Client: The target is a DUF2288 domain-containing protein from Thioalkalivibrio: MSEPSDLPVEPPADPEAEIPIEEEAGPIRWSELMPHFARGVVIRVAPELDLIEVARAFRDDATHEVSAWLTSGQVARASDEDARRWTEADPVFTAIVAAPWVLAQERTTAH

The starting binder is a nanobody, numbered sequentially along its chain: QVQLVESGGGLVQAGGSLRLSCAASGSFFGLYDMGWYRQAPGKQRELVAVITYNGRTNYADSVEGRSTISSDNAKNTVYLQLSSLKPEDTAVYYCNAFSALSPSGAGDLDYWGQGTQVTVSS

Modelled complex:
């Protein structure tokens, strides 16, 4: 049993230590994200959204905000069409865990 | 986190039709695939139909051509329309919400309703 090496850092075991949510995000390639997609837990986050804001909304169960993003299509469970596209490109994402979900946003090369 | 309540079961004569409903409540309904299963007395629970979060459908051979699964995301509700009912369709029908096509037992992502009885008389 091994942890996936390319997932973002899990929350710390030390309850007195708080890690800023921004530091829980990290890069992952599609090829390393794909096993999580196969389990149905990958959430695609549109590039115009602030990934950290979305992660907070998921963790806080902010149903109003998340429902709005689902309705607009800015947040969605990754589809088979997404997976086909990503398999060809093998992009890098910024990803963060909001258990049981893995929120993933394609990185832009501009930064 | 998802709670599921089935309704619409009952007694119906062979050849008849029923529409089963599954009302979902809780967080983020639109992220889950939904399924209908059934279990007749003395038999294992079997898949009847699946609708994915993005609307694709699959049916068990035993009901293909006689059933339609659909969803109304505005009402957080999934429907199973059964027609041309036969006595062998008699079973408890269960709604299931899941995000992976893995077997039941994926714990955190596999929610079940309590079931609704369908009885088809000859």
């Amino acid at each position: 049993m091994s942890e996936p090496s390319d997932l973002p850092v899990e929350p710390p075991a030390d309850p007195e230590a708080e890690i800023p949510i921004e530091e829980e995000a990290g890069p992952i390639r599609w090829s390393e994200l794909m096993p999580h997609f196969a389990r149905g837990v990958v959430i695609r986050v549109a590039p115009e959204l602030d990934l950290i804001e979305v992660a907070r909304a998921f963790r806080d169960d902010a149903t109003h905000e998340v429902s709005a993003w689902l309705t607009s299509g800015q947040v969605a469970r990754a589809s088979d069409e997404d997976a086909r596209r990503w398999t060809e490109a093998d992009p890098v994402f910024t990803a963060i865990v909001a258990a049981p979900w893995v929120l993933a946003q394609e990185r832009t090369t501009a930064h | 986190q998802v709670q599921l309540v089935e309704s619409g079961g009952g007694l119906v004569q062979a050849g008849g039709s029923l529409r089963l409903s599954c009302a979902a409540s809780g967080s983020f309904f639109g992220l889950y695939d939904m399924g209908w299963y059934r279990q007749a007395p003395g038999k294992q629970r079997e898949l009847v139909a699946v609708i994915t979060y993005n609307g694709r459908t699959n049916y068990a051979d035993s009901v293909e051509g006689r059933s339609t699964i659909s969803s109304d995301n505005a009402k957080n509700t999934v429907y199973l329309q059964l027609s041309s009912l036969k006595p062998e369709d008699t079973a408890v029908y269960y709604c299931n919400a899941f995000s992976a096509l893995s077997p039941s037992g994926a714990g955190d992502l596999d929610y079940w309703g309590q079931g609704t009885q369908v009885t088809v008389s000859s």

Where do they meet?

Consultant: The target offers a hydrophobic patch of Ile43, Phe58, Val66, Leu70 and Trp101, with charged Asp61 and Arg77 nearby. All three nanobody CDR loops reach this site. Structures and binding outcomes alike are computed here, not measured.

Client: What's the binding verdict on S99W?

Consultant: Unfavorable: much weaker predicted binding. Ser99 in CDR3 lies against target Trp101 and makes a backbone hydrogen bond to target Arg77. With tryptophan, no reliable complex emerges, perhaps because the indole is too bulky.

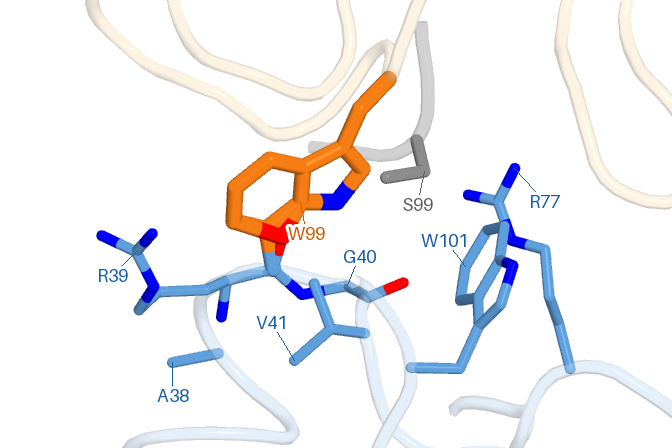
S99W near target Arg77 and Trp101, with the old side chain gray, the new one orange and target residues blue. Here and below, any dashes link polar atoms that lie close in one sampled model; the text goes by what most predictions agree on, which may be fewer bonds.

Client: Is the D33L mutant worth pursuing?

Consultant: No, it is predicted to bind far worse. Asp33 in CDR1 forms a salt bridge with target Arg77. Leucine cannot pair with that charge, which probably explains why the binder's placement becomes uncertain.

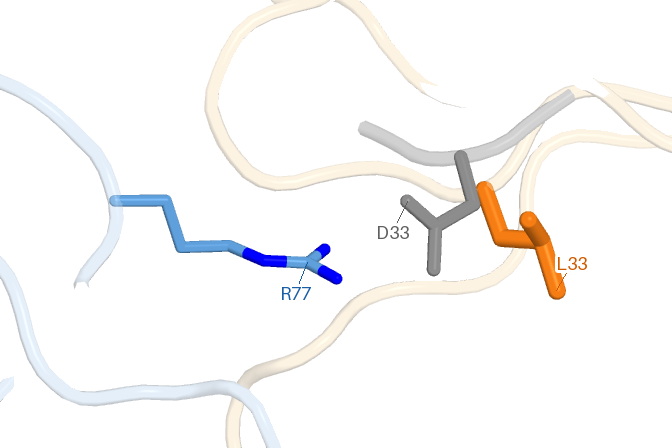
D33L beside target Arg77.

Client: Would L31P/Y53F strengthen the grip?

Consultant: No, the modelled grip weakens sharply, leaving no dependable pose. Leu31 in CDR1 nestles among target Ile43, Phe58, Leu70 and Trp101, its backbone hydrogen-bonding to Arg77. Tyr53 in CDR2 hydrogen-bonds to the target backbone from Arg77 to Ser79. Proline constrains the loop and phenylalanine lacks the hydroxyl, so either could contribute.

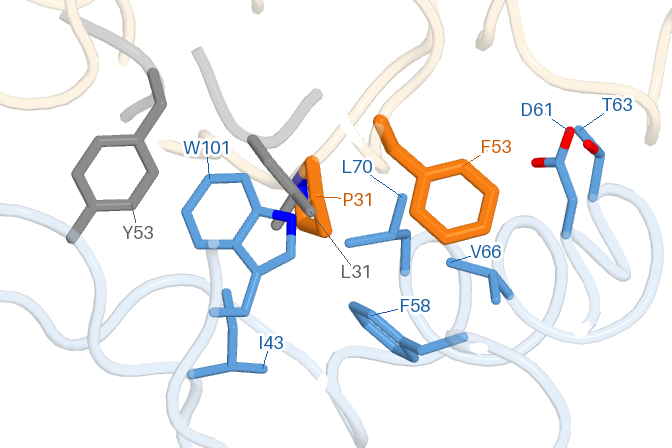
L31P/Y53F, with target Ile43, Phe58, Leu70 and Trp101.

Client: Does N54L make this a weaker binder?

Consultant: Not weaker; stronger, by prediction, so it becomes the working design. Either residue at this CDR2 position only grazes target Ser79. The benefit may be indirect, as binder Ser99 gains contact with target Arg77, and binder Leu109 with target Trp101.

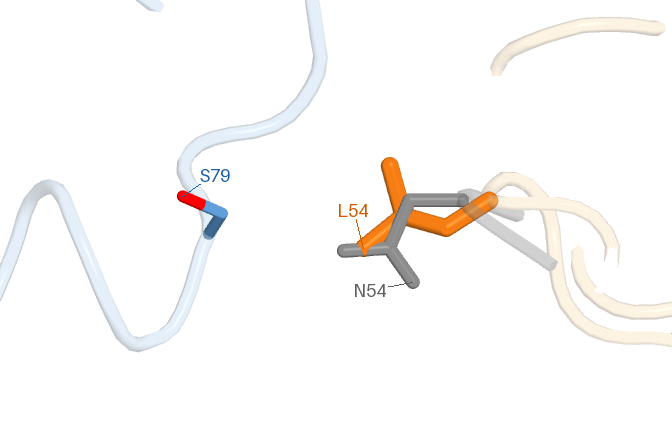
N54L beside target Ser79.

Client: How does Y53F/S99I come out?

Consultant: Favorably: predicted binding is stronger, and both replacements join the working design. Phe53 gives up tyrosine's hydrogen bonds but rests against target Arg77 and Ser79. Ile99 meets target Gly40, Arg77 and Trp101 as serine does, perhaps filling the space better, while binder Leu101 reaches target Arg39. Neither replacement earns separate credit, though Pro31 now looks the likelier problem in L31P/Y53F.

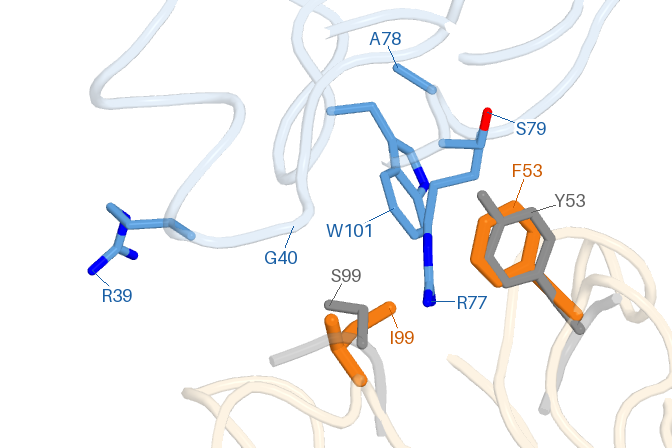
Y53F/S99I among target Gly40, Arg77, Ser79 and Trp101.

Client: Is L31Y/D33Y worth taking further?

Consultant: No, expected binding is far worse, with no trustworthy pose. Tyr31 may crowd the target's hydrophobic patch, and Tyr33 cannot keep the salt bridge to target Arg77. Their effects cannot be separated.

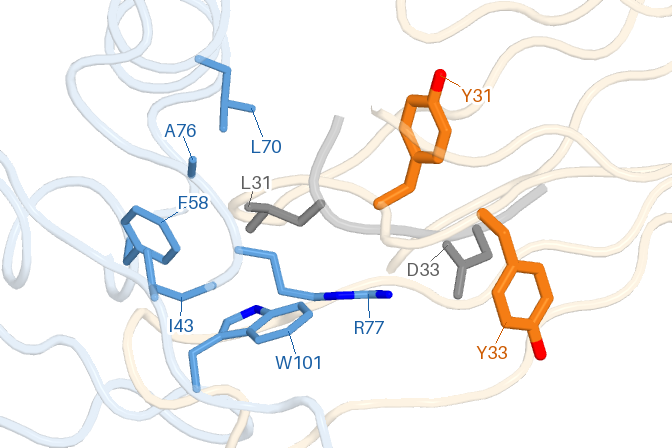
L31Y/D33Y, with target Ile43, Phe58, Leu70 and Arg77.

Client: Would F29I tighten the binder's hold?

Consultant: Yes, predicted binding strengthens greatly, and the working design takes it on. Neither residue at this CDR1 position touches the target consistently, so the loop may simply settle differently. The binder's Gly26 backbone now hydrogen-bonds to target Asp61, its Phe53 reaches target Ala78, and its framework Asn73 meets target Ser67, although Leu31 loses side-chain contact with target Arg77.

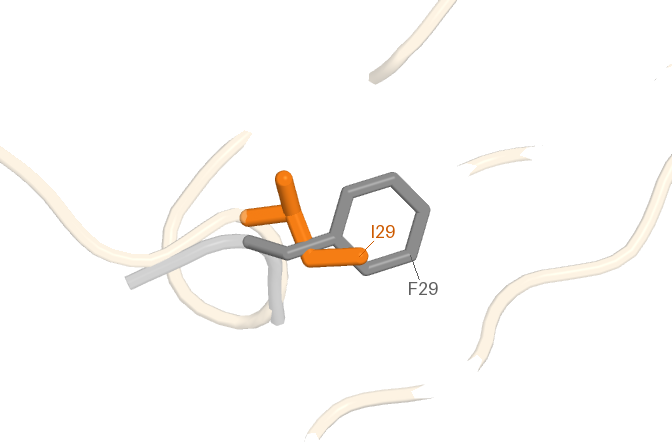
F29I, with no target residue close enough to draw.

Client: Might L31V weaken binding?

Consultant: Not weaker, just equivalent in the prediction, so Leu31 stays. The shorter valine loses target Phe58 but keeps Ile43, Leu70, Trp101 and the backbone bond to Arg77. A new backbone hydrogen bond from binder Ser27 to target Asp61 may compensate.

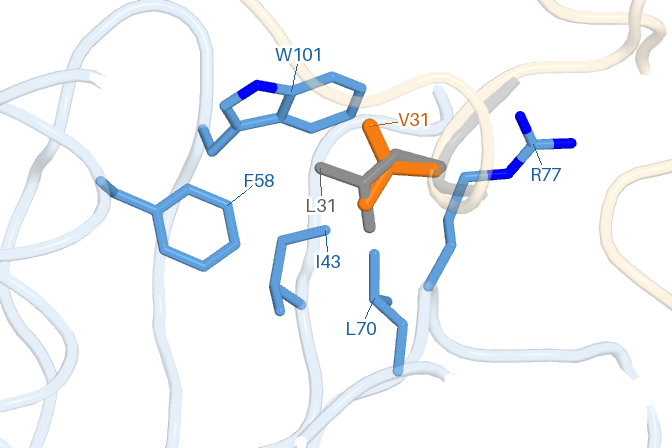
L31V among target Ile43, Phe58, Leu70 and Trp101.

Client: What's the verdict on L31D/I99Y?

Consultant: Unfavorable: computed binding is much weaker, and the complex no longer takes a convincing shape. Aspartate would bury a charge in the target's hydrophobic patch, while tyrosine adds bulk beside target Gly40 and Trp101. Either could be responsible.

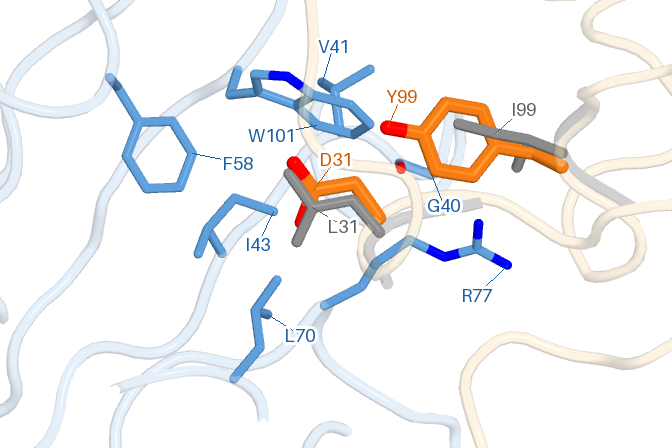
L31D/I99Y, with target Gly40, Phe58, Leu70 and Trp101.

Client: Does Y32P merit pursuing?

Consultant: No, it is predicted to bind far worse, without a credible pose. Tyr32 in CDR1 leans on target Trp101. Proline removes that ring and may distort the backbone between binder Leu31 and Asp33.

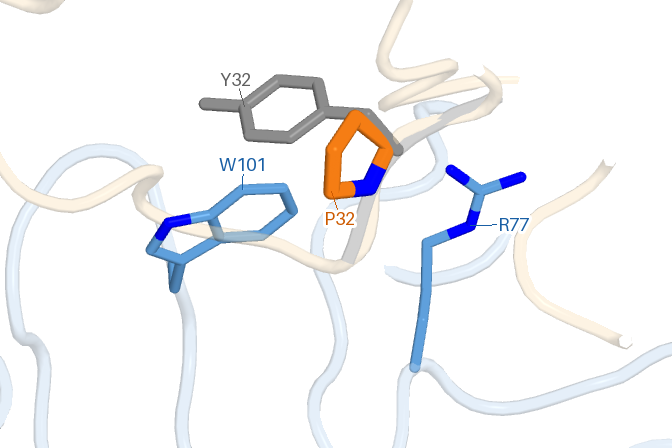
Y32P near target Arg77 and Trp101.

Client: Would F28H strengthen the grip?

Consultant: No, the modelled grip weakens. Phe28 in CDR1 lies against target Phe58, Asp61, Thr63 and Val66. The more polar histidine keeps Thr63 but shifts toward Leu70 and Ser67, hydrogen-bonding to the latter. That apparently cannot repay the lost packing, and the binder also loses its Gly26 bond and Leu31's contact with target Ile43.

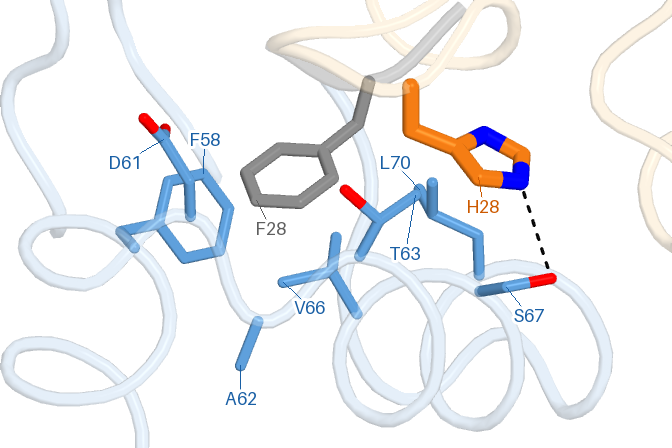
F28H among target Phe58, Thr63, Val66, Ser67 and Leu70.

Client: I wonder whether F28Y/F98Y makes a weaker binder.

Consultant: Yes, weaker by prediction. Tyr28 keeps most of the packing and hydrogen-bonds to target Asp61, but binder Gly26 loses its bond to that residue. Position 98 in CDR3 only skims target Arg77 either way, so Tyr28 is the likelier cause, though it is not isolated.

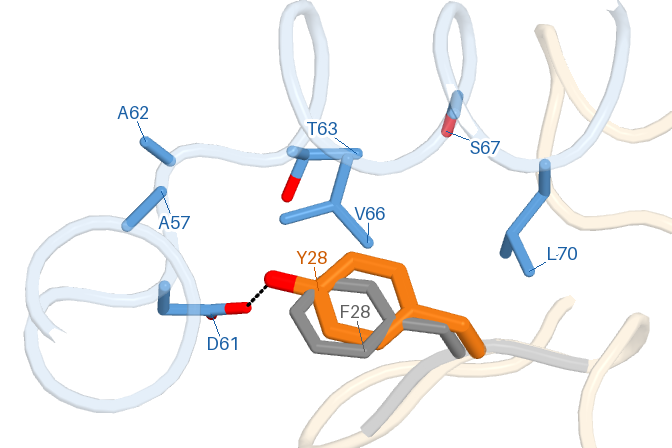
F28Y near target Asp61, Thr63, Val66 and Leu70.

Client: What's the call on S102E?

Consultant: Indifferent: no real change in predicted binding, so it is not kept. Ser102 in CDR3 hardly reaches target Asp80. Glutamate puts a like charge nearby, apparently at little cost, perhaps because water screens it.

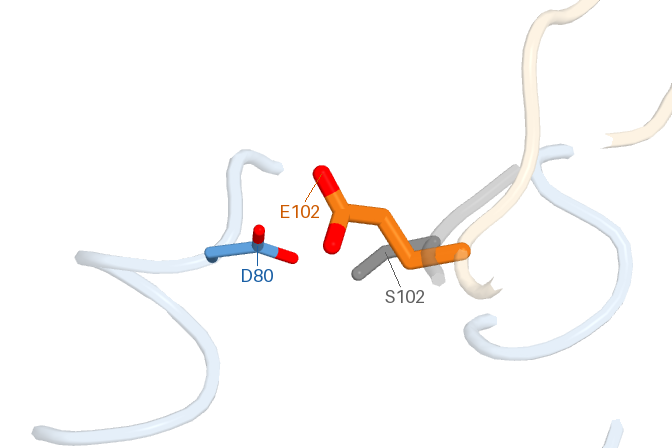
S102E beside target Asp80.

Client: Is L109S worth pursuing for binding?

Consultant: No, it is expected to bind worse. Leu109 in CDR3 covers target Pro100 and Trp101. Small, polar serine makes no lasting contact, suggesting that this hydrophobic cover matters.

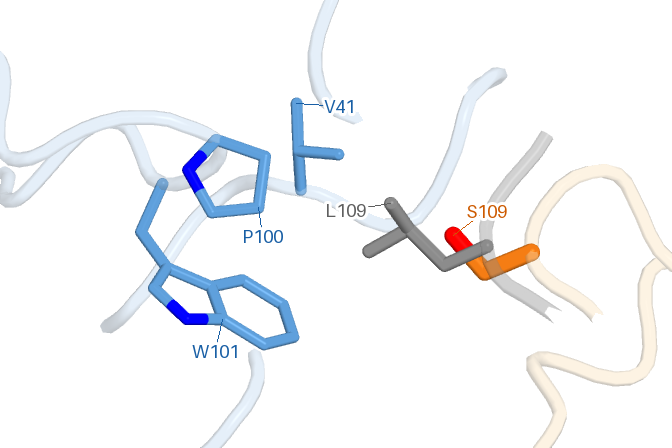
L109S near target Pro100 and Trp101.

Client: Would Y32F/I99Y improve the hold?

Consultant: No, the predicted hold is much weaker. Phe32 still meets target Trp101, whereas Tyr99 loses it and gains target Arg39, keeping Gly40 and Arg77. As with tryptophan, a large ring at 99 seems to fit poorly, though losing the Tyr32 hydroxyl may also matter.

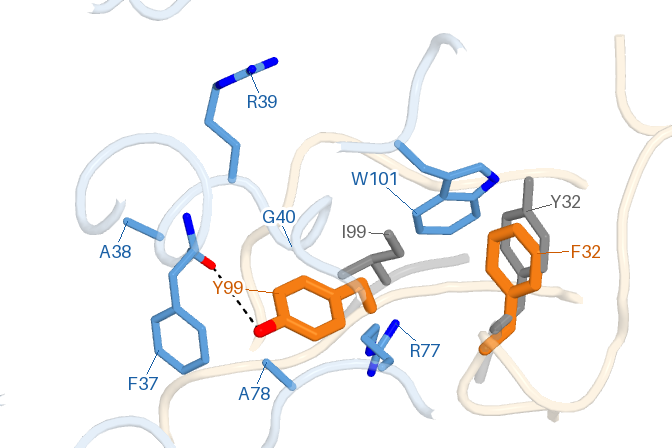
Y32F/I99Y among target Arg39, Gly40, Arg77 and Trp101.

Client: Does F98Y/L109P leave a weaker binder?

Consultant: Yes, far weaker in the model. Position 98 remains marginal, but Pro109 lets go of target Pro100 and Trp101, and binder Ile99 slips off target Gly40. Proline may reshape CDR3 besides removing leucine's contacts, although Tyr98 could share the blame.

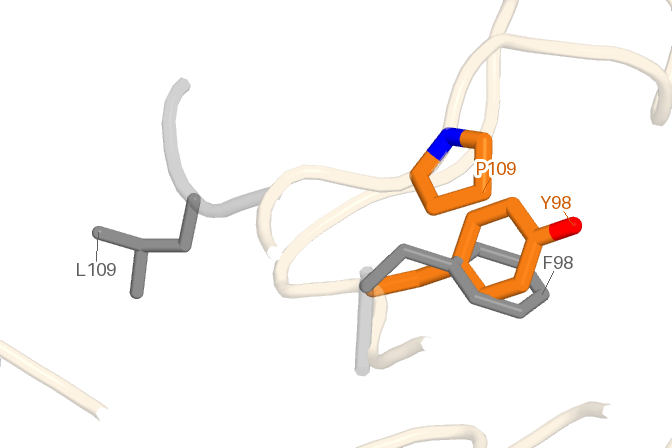
F98Y/L109P, with no target residue close enough to draw.

Client: What's the binding verdict on Y32I?

Consultant: Unfavorable: much weaker predicted binding, with no reliable placement. Isoleucine is hydrophobic but branched, so tyrosine's flat ring is probably what suits target Trp101.

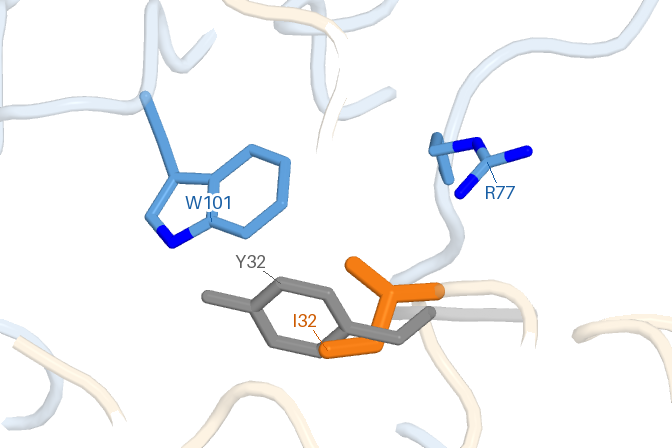
Y32I near target Arg77 and Trp101.

Client: Is L54N/P103A worth pursuing?

Consultant: Not for binding; the prediction is about unchanged, and the working design stays. Asn54 drops the contact leucine now makes with target Ser79, and binder Phe53 loses target Ala78. Position 103 in CDR3 has no consistent contact either way, but neighboring Ser102 gains a hydrogen bond to target Asp80, possibly offsetting those losses.

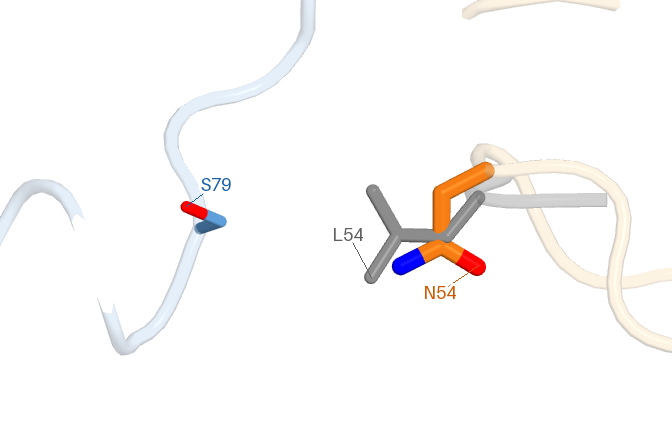
L54N beside target Ser79.

Client: Which design comes out best overall?

Consultant: The one carrying F29I/Y53F/N54L/S99I, with a confidently modelled interface and far better predicted binding than the start: QVQLVESGGGLVQAGGSLRLSCAASGSFIGLYDMGWYRQAPGKQRELVAVITFLGRTNYADSVEGRSTISSDNAKNTVYLQLSSLKPEDTAVYYCNAFIALSPSGAGDLDYWGQGTQVTVSS

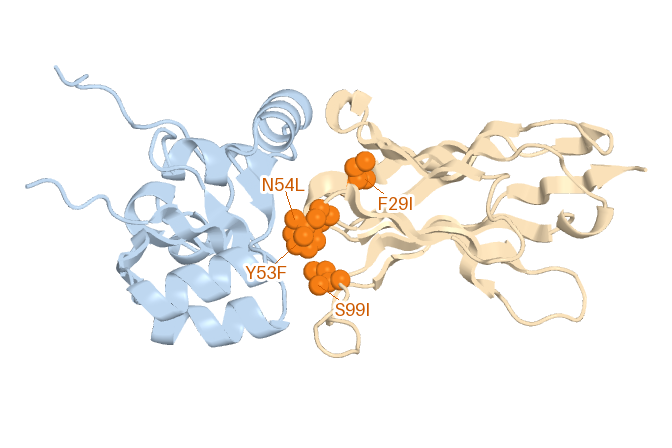
The whole final complex, with the target pale blue, the binder pale orange and side chains that differ from the start as orange spheres.

Client: So what does this target want from a binder?

Consultant: The predictions favor hydrophobic side chains of the right shape, alongside a salt bridge. In CDR1, that means phenylalanine at 28 against target Phe58 and Val66, leucine or valine at 31 in the hydrophobic patch, tyrosine at 32 against target Trp101, and aspartate at 33 for target Arg77. Isoleucine at 29 appears to help indirectly.

In CDR3, they favor leucine at 109 over target Pro100 and Trp101, and isoleucine at 99, paired with phenylalanine at 53 in CDR2. Leucine at 54 helps initially but may be dispensable, and positions 102 and 103 look tolerant.

They argue against losing the charge at 33, large rings at 99, more polar rings at 28, and proline or isoleucine at 32. Proline, aspartate and tyrosine at 31 also look risky, though each appears only alongside another replacement. At 109, avoid side chains that give up leucine's hydrophobic cover.